# Designing a minibinder for a nuclear transport factor 2 family protein

The target was a nuclear transport factor 2 family protein from Dokdonella sp.

Target sequence: MVSRAGRRRADKAAWRRWGWMLGAAYLVLVLASCQRSSDEEQLLQAVDAMEVAIEAGETGDFMQHLAEDFTANDGELDRTGMQRLLMAQALANTHIGVVRTGTDIQVTDQRANVQITLLVEGGSGRWLPERGSSFEISSGWRLRDGEWKCVNAQWERQL

Starting binder: QALFEAALDDDDDEDEFDDMLYYAYSLYKRRKALAAAGADGDPEEVAEILDEIDEIIEEILEILRDYFKENGLHDFFRLFFPRDQ

In silico complex, binder last:
């Protein structure tokens, strides 16, 4: 009878190598899947940080997410104008209910379009109509040096 | 191009506007710091100081509101300032 002792050791060693390889492949797959949503998650984090900055009255924190060549509403508002707006908003110290009801992100290479729907409700009624207003914000973003920056925006009041 | 043309605008009125806005914003930031730190102080004295700061800021905001109405930022700003009634 031909010995099977050498085959049994080879099978045992090969099985342990298979177990290690499967474990390593699983770990790589887990890490890779966390990285696949990086662009959309980075853009969502930027939008969330900008909303937190407005609520906190931290104008500089909001402006960090705008590109140096930022414009809004077809050039009617530039970076300086946006800073003025945000400082005045913070000074108003108004209780404003802002709820983001929709977000659409489309990434193409190092550019992205972010569309946001906001419901703005007046807590006091002195700043806003008693009934809420809906706004749609369209923005263009650019990735530069590993950071997403907003390059342009426009907003429209919906009925 | 818009940034270059904005830098060329007559900015005497914009300089006065910016001075008032920056001053009021500096008061606002100091107000926030005082409110955060004042939990350990005399609550009534802190509240009076905060109220005085708020009155100064409101007076400045009334002046700034008319400037914003005239410069095309009115529609966006109506979300954040009281209606002129």
């Amino acid at each position: 009878m031909v010995s099977r002792a050498g085959r049994r050791r080879a099978d045992k060693a090969a099985w342990r190598r298979w177990g290690w390889m499967l474990g390593a492949a699983y770990l790589v797959l887990v890490l890779a899947s966390c990285q696949r949503s990086s662009d959309e998650e980075q853009l969502l984090q930027a939008v969330d940080a900008m909303e937190v900055a407005i609520e906190a009255g931290e104008t500089g924190d909001f402006m960090q997410h705008l590109a140096e060549d930022f414009t809004a509403n077809d050039g009617e508002l530039d970076r300086t104008g946006m800073q003025r707006l945000l400082m005045a908003q913070a000074l108003a110290n108004t209780h404003i209910g802002v709820v983001r009801t929709g977000t659409d992100i489309q990434v193409t290479d190092q550019r992205a379009n972010v569309q946001i729907t906001l419901l703005v409700e007046g807590g006091s009624g002195r700043w806003l109509p008693e009934r809420g207003s809906s706004f749609e914000i369209s923005s263009g973003w650019r990735l530069r040096d590993g950071e997403w920056k907003c390059v342009n925006a426009q907003w429209e009041r919906q009925l | 191009q818009a940034l270059f043309e904005a830098a060329l605008d007559d900015d005497d009125d914009e300089d006065e506007f910016d001075d008032m806005l920056y001053y009021a914003y500096s008061l606002y930031k100091r107000r926030k710091a005082l409110a955060a730190a004042g939990a350990d102080g005399d609550p009534e004295e802190v509240a009076e100081i905060l109220d005085e700061i708020d009155e100064i800021i409101e007076e400045i905001l009334e002046i700034l509101r008319d400037y914003f109405k005239e410069n095309g930022l009115h529609d966006f700003f109506r979300l954040f300032f009281p209606r002129d009634q």

Every structure and binding outcome here came from computation, not measurement.

## The contact faces of helices 1 and 3

Trial 1 changed the binder's tyrosine 28 to alanine, phenylalanine 76 to threonine and proline 82 to phenylalanine. The variant was predicted to lose much affinity against the starting design, the first reference. No reliable pose emerged. Tyr28 had covered target Ala90 and Leu91, and Phe76 target Leu85 and Trp155, so removing both rings probably sacrificed hydrophobic burial.

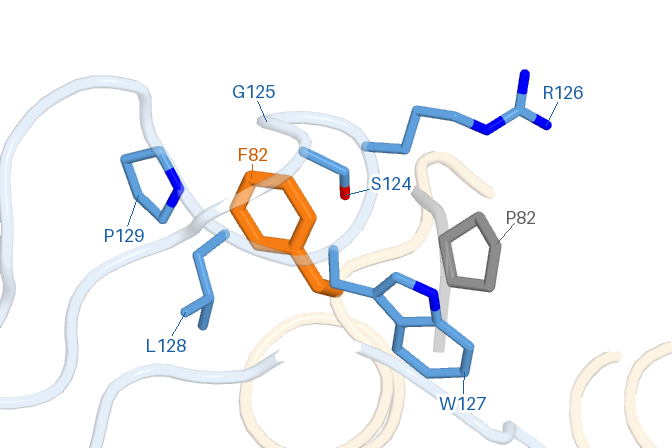
Proline 82 to phenylalanine on the reference pose near target Arg126 and Trp127, with the old side chain gray, the new orange and target residues blue. These views use one predicted model apiece and draw its polar contacts as dashes; a bond that most other predictions lack is treated as absent in the text.

Trial 2 combined alanine 24 to glycine, arginine 78 to glycine, leucine 79 to alanine and phenylalanine 81 to threonine. Predicted binding was severely impaired, and the placement uncertain. Phe81 had rested against target Ala88, Ala92 and Trp127, a span too wide for threonine, and the glycines may have loosened their helices.

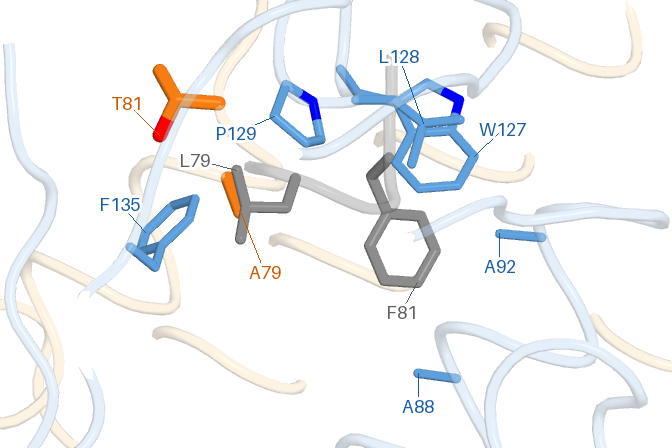
Leucine 79 to alanine and phenylalanine 81 to threonine, near target Ala88, Trp127 and Phe135.

With trial 3's leucine 3 to tyrosine, aspartate 18 to phenylalanine, phenylalanine 76 to leucine and arginine 83 to lysine, the modelled complex seemed more loosely bound. Leu76 kept the old contacts, but target Arg84 lost its salt bridges to binder positions 14 and 18. Packing from Phe18 apparently did not compensate.

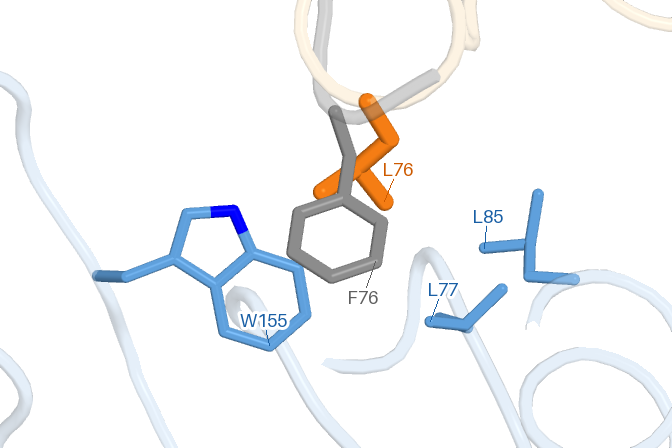
Phenylalanine 76 to leucine, beside target Leu77, Leu85 and Trp155.

Trial 4 introduced tyrosine 25 to glutamate, leucine 61 to valine and phenylalanine 77 to isoleucine. Predicted affinity fell sharply, and no pose was dependable. Tyr25 had hydrogen-bonded to target Gly57 and Thr59 while lying against target Met87. Glutamate would bring charge there without a ring.

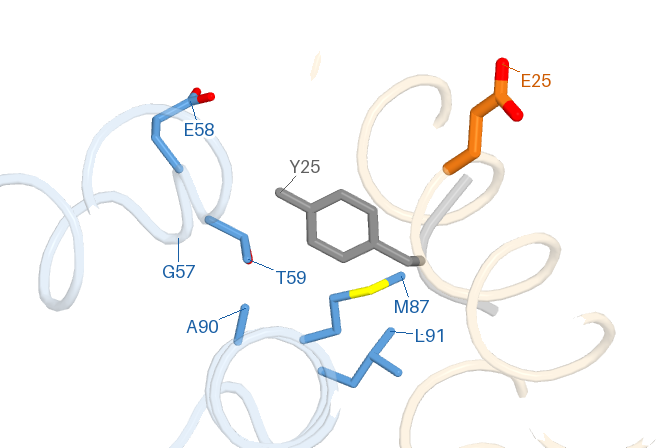
Tyrosine 25 to glutamate on the reference pose, near target Gly57, Thr59 and Met87.

Under trial 5's alanine 24 to arginine, phenylalanine 77 to glutamate, phenylalanine 80 to tyrosine and arginine 83 to lysine, computed binding was greatly impaired. The geometry was unresolved, but positions 24 and 77 had faced target Leu91 and Leu85, where burying charges would be costly.

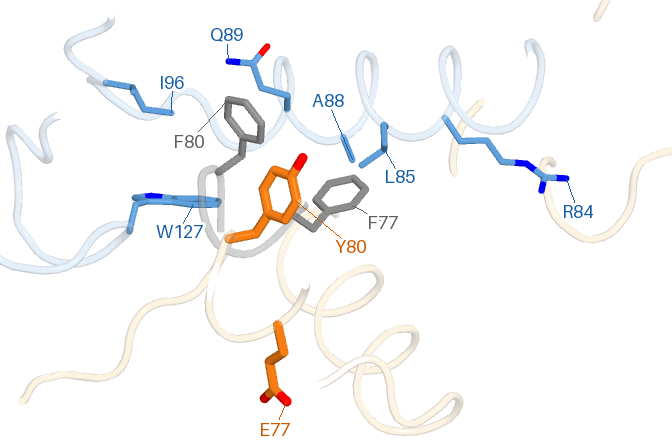
Phenylalanine 80 to tyrosine and phenylalanine 77 to glutamate on the reference pose, near target Leu85 and Gln89.

With alanine 24 to glycine, tyrosine 28 to alanine, phenylalanine 76 to isoleucine and proline 82 to lysine in trial 6, the modelled complex seemed far looser and lacked a credible arrangement. The first two substitutions both trimmed side chains covering target Leu91, perhaps exposing it.

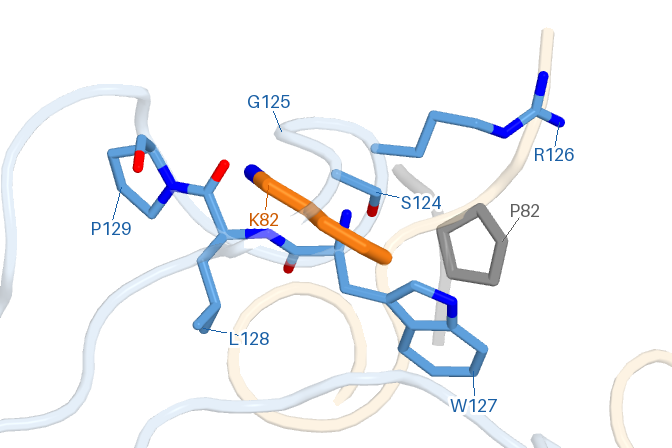
Proline 82 to lysine on the reference pose, near target Arg126 and Trp127.

Trial 7 made alanine 24 to glycine, leucine 61 to alanine and phenylalanine 77 to methionine. The variant lost much predicted affinity and could not be placed reliably. Leu61 had reached target Leu91 and Ala92 from helix 2, so alanine plausibly left a cavity. The starting design remained the reference.

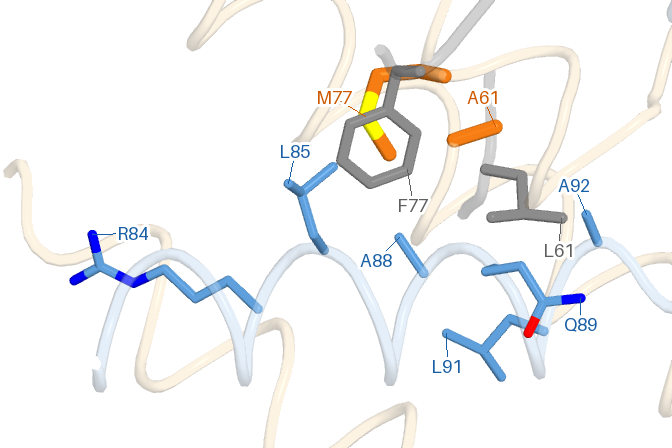
Leucine 61 to alanine and phenylalanine 77 to methionine on the reference pose, near target Leu85, Leu91 and Ala92.

## Helix 2 and its neighbours

Under trial 8's isoleucine 56 to glutamate, leucine 73 to tyrosine and phenylalanine 80 to leucine, predicted binding was improved, and this became the reference. Leu80 kept the contact with target Gln89 and added target Leu85, while target Trp127 traded binder Pro82 for Leu61. Neither Glu56 nor Tyr73 touched the target steadily, so contacts explained the gain only partly.

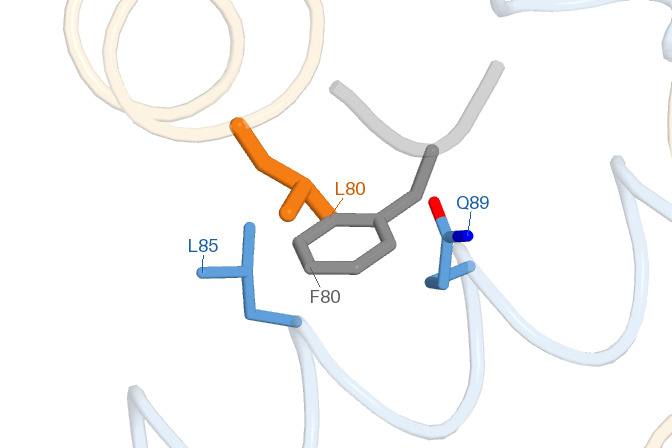
Phenylalanine 80 to leucine beside target Leu85 and Gln89, with the old binder laid onto the new pose.

With alanine 24 to isoleucine, glutamate 58 to tyrosine and leucine 79 to methionine in trial 9, the predicted complex seemed much more loosely bound, with no trustworthy pose. Binder Glu58 had formed a salt bridge with target Arg126, which tyrosine could not replace, and isoleucine may have crowded target Leu91.

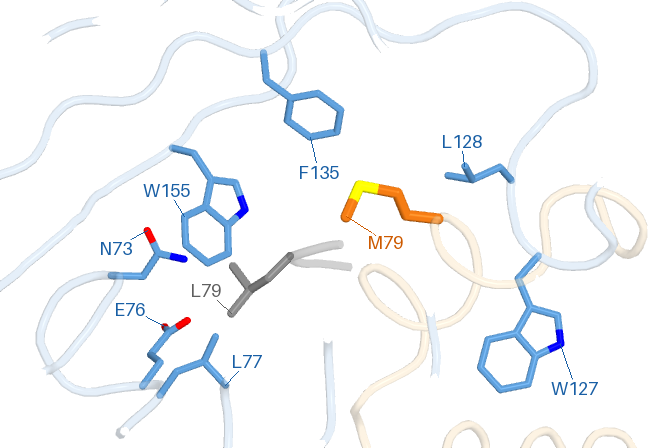
Leucine 79 to methionine on the reference pose, near target Leu77 and Trp155.

Trial 10 combined aspartate 18 to valine, leucine 61 to phenylalanine and leucine 79 to lysine. The variant was predicted to lose affinity. Val18 gave up the salt bridge to target Arg84, Phe61 reached target Arg126 but left Leu91, and Lys79 abandoned target Leu77 and Trp155. Any of these could have contributed.

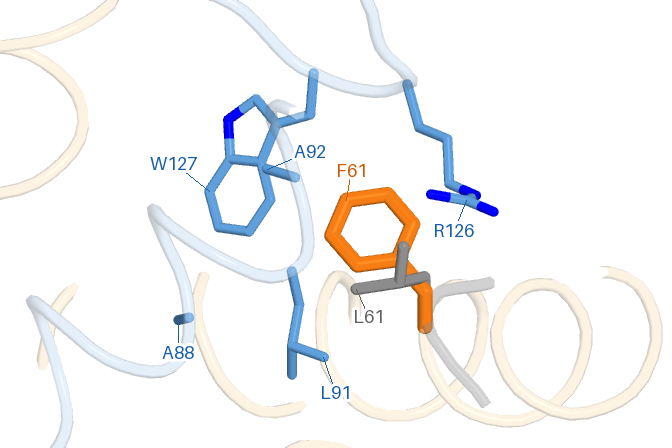
Leucine 61 to phenylalanine, among target Leu91, Ala92, Arg126 and Trp127.

Under trial 11's leucine 21 to isoleucine, lysine 32 to arginine and phenylalanine 68 to tryptophan, predicted binding was badly impaired, leaving the pose in doubt. Leu21 had fitted against target Arg84 and Met87, and Phe68 against target Trp127. Altered branching or added bulk may have spoiled that fit.

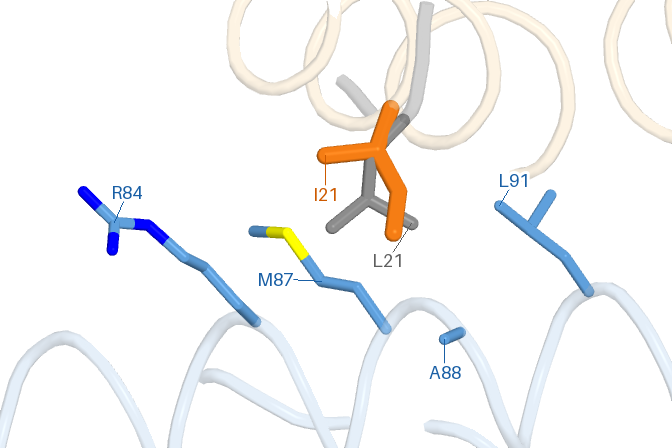
Leucine 21 to isoleucine, near target Arg84, Met87 and Ala88.

## The loops flanking helix 3

With tyrosine 67 to tryptophan, leucine 80 to phenylalanine, proline 82 to phenylalanine and arginine 83 to aspartate in trial 12, the modelled complex seemed more tightly bound and became the reference. The restored Phe80 added target Leu86. Where proline had met only target Arg157, Phe82 also reached Leu128, Pro129, Ser133 and Phe135, suggesting broader burial. Phe82 had appeared in trial 1 too, a reminder that grouped substitutions cannot be judged singly.

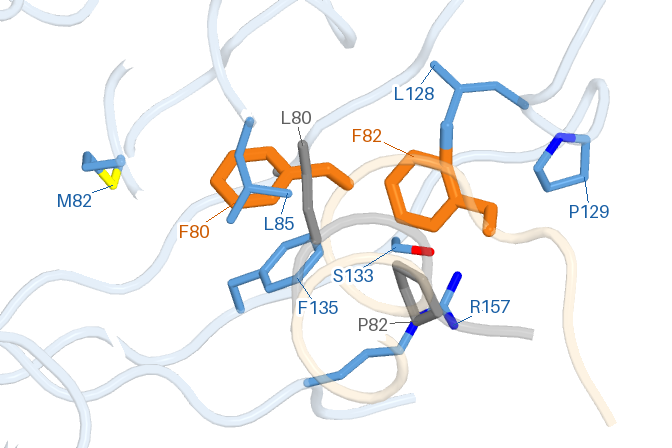
Proline 82 to phenylalanine and leucine 80 to phenylalanine, near target Leu85, Pro129 and Phe135.

Trial 13 introduced leucine 21 to methionine, leucine 61 to isoleucine, tyrosine 73 to phenylalanine and phenylalanine 81 to tryptophan. Predicted affinity dropped steeply. In the reference, Tyr73 now lay against target Leu77, Gly81 and Leu85 and hydrogen-bonded to target Arg84; Phe73 did neither. Ile61 retained only target Leu91, and Trp81 only target Ala88, suggesting that shape mattered beyond hydrophobicity.

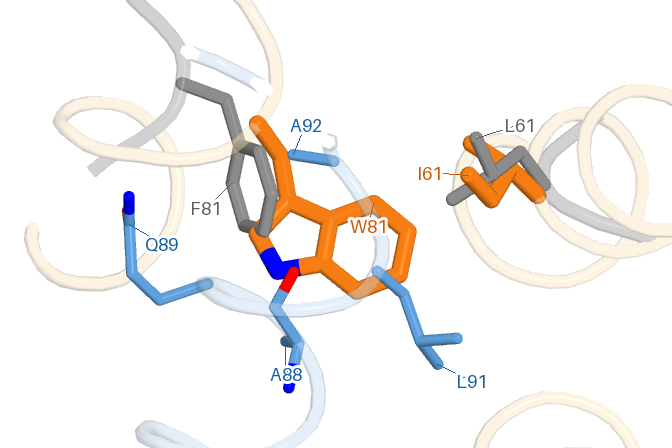
Phenylalanine 81 to tryptophan and leucine 61 to isoleucine near target Ala88 and Leu91, with the old binder laid onto the new pose.

## The charged ends of helix 1's contact face

Under trial 14's glutamate 14 to aspartate, lysine 32 to arginine and tyrosine 73 to leucine, computed binding was impaired. The pose shifted. Asp14, perhaps too short, lost the salt bridge to target Arg84, and Leu73 kept only target Leu85. Arg32 preserved lysine's contacts.

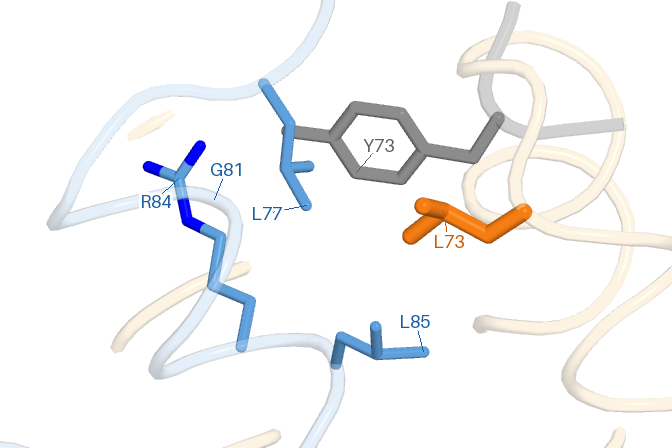
Tyrosine 73 to leucine, near target Leu77, Gly81, Arg84 and Leu85.

With phenylalanine 17 to tryptophan, alanine 24 to leucine, lysine 32 to histidine and phenylalanine 77 to leucine in trial 15, the predicted complex seemed far looser and had no convincing pose. Lys32 had bonded to the target's Ala56 backbone and Glu58 carboxylate, which a shorter, mostly neutral histidine would struggle to do.

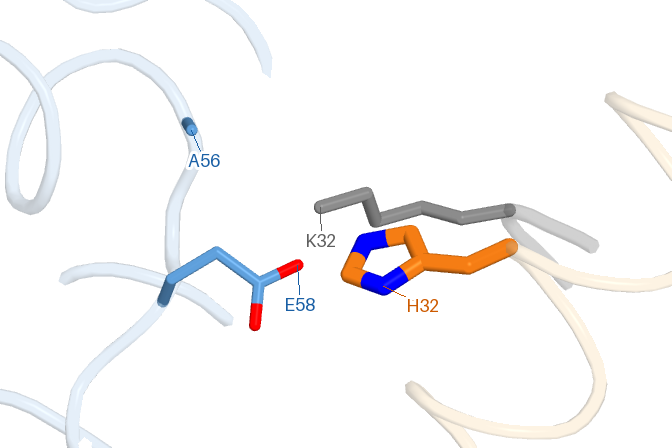
Lysine 32 to histidine on the reference pose, near target Ala56 and Glu58.

Trial 16 made lysine 32 to arginine, phenylalanine 77 to tyrosine and leucine 79 to glutamine. The variant gained predicted affinity and became the reference. Arg32 kept both polar contacts, while Tyr77 left target Trp127 and merely grazed Leu85. Gln79 exchanged packing on target Phe135 and Arg157 for a hydrogen bond to Trp155, possibly helping, although binder Tyr25 lost one of its bonds to target Thr59.

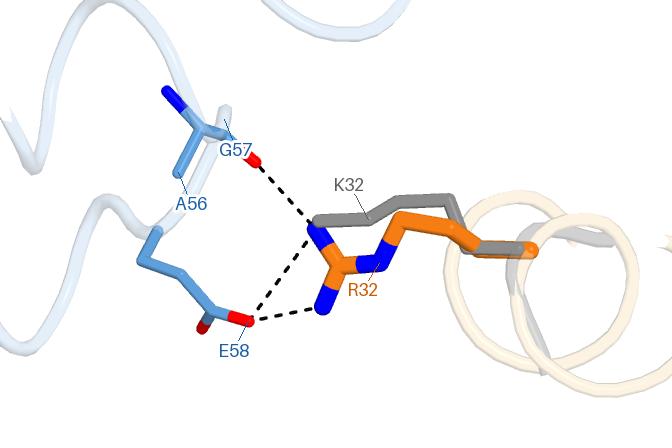
Lysine 32 to arginine, beside target Ala56, Gly57 and Glu58.

## What the target wants

The best design carried the substitutions of trials 8, 12 and 16, with position 80 back at phenylalanine. It was predicted to bind far better than the start, through a confidently modelled interface.

Final binder: QALFEAALDDDDDEDEFDDMLYYAYSLYKRRRALAAAGADGDPEEVAEILDEIDEEIEEILEILRDWFKENGYHDFYRQFFFDDQ

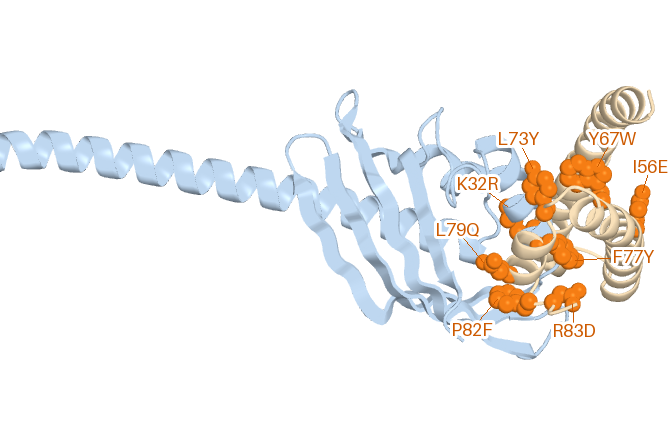
The final complex, with the target pale blue, the binder pale orange and side chains differing from the start as orange spheres.

The predictions favored close hydrophobic cover of the target helix around Leu85, Met87, Ala88 and Leu91. The binder supplied it with Leu21, a small Ala24, Ile57, Leu61 and rings at 25, 28, 68, 73, 76, 80 and 81. Phe82 finally rested on target Asn93, so its partners seemed less fixed.

Around that core, the predictions favored binder Glu14 and Asp18 against target Arg84, and long basic side chains at 29 and 32 against target Glu58. Hydrogen bonds ran from binder Tyr22, Tyr25 and Gln79 to target Gln83, the Gly57 and Thr59 backbone, and Trp155, respectively.

They disfavored variants that replaced Ala24 or Leu61, stripped core rings, put charge against hydrophobic surface or broke the salt bridges to target Arg84. No substitution was tested alone, so each preference remained an inference.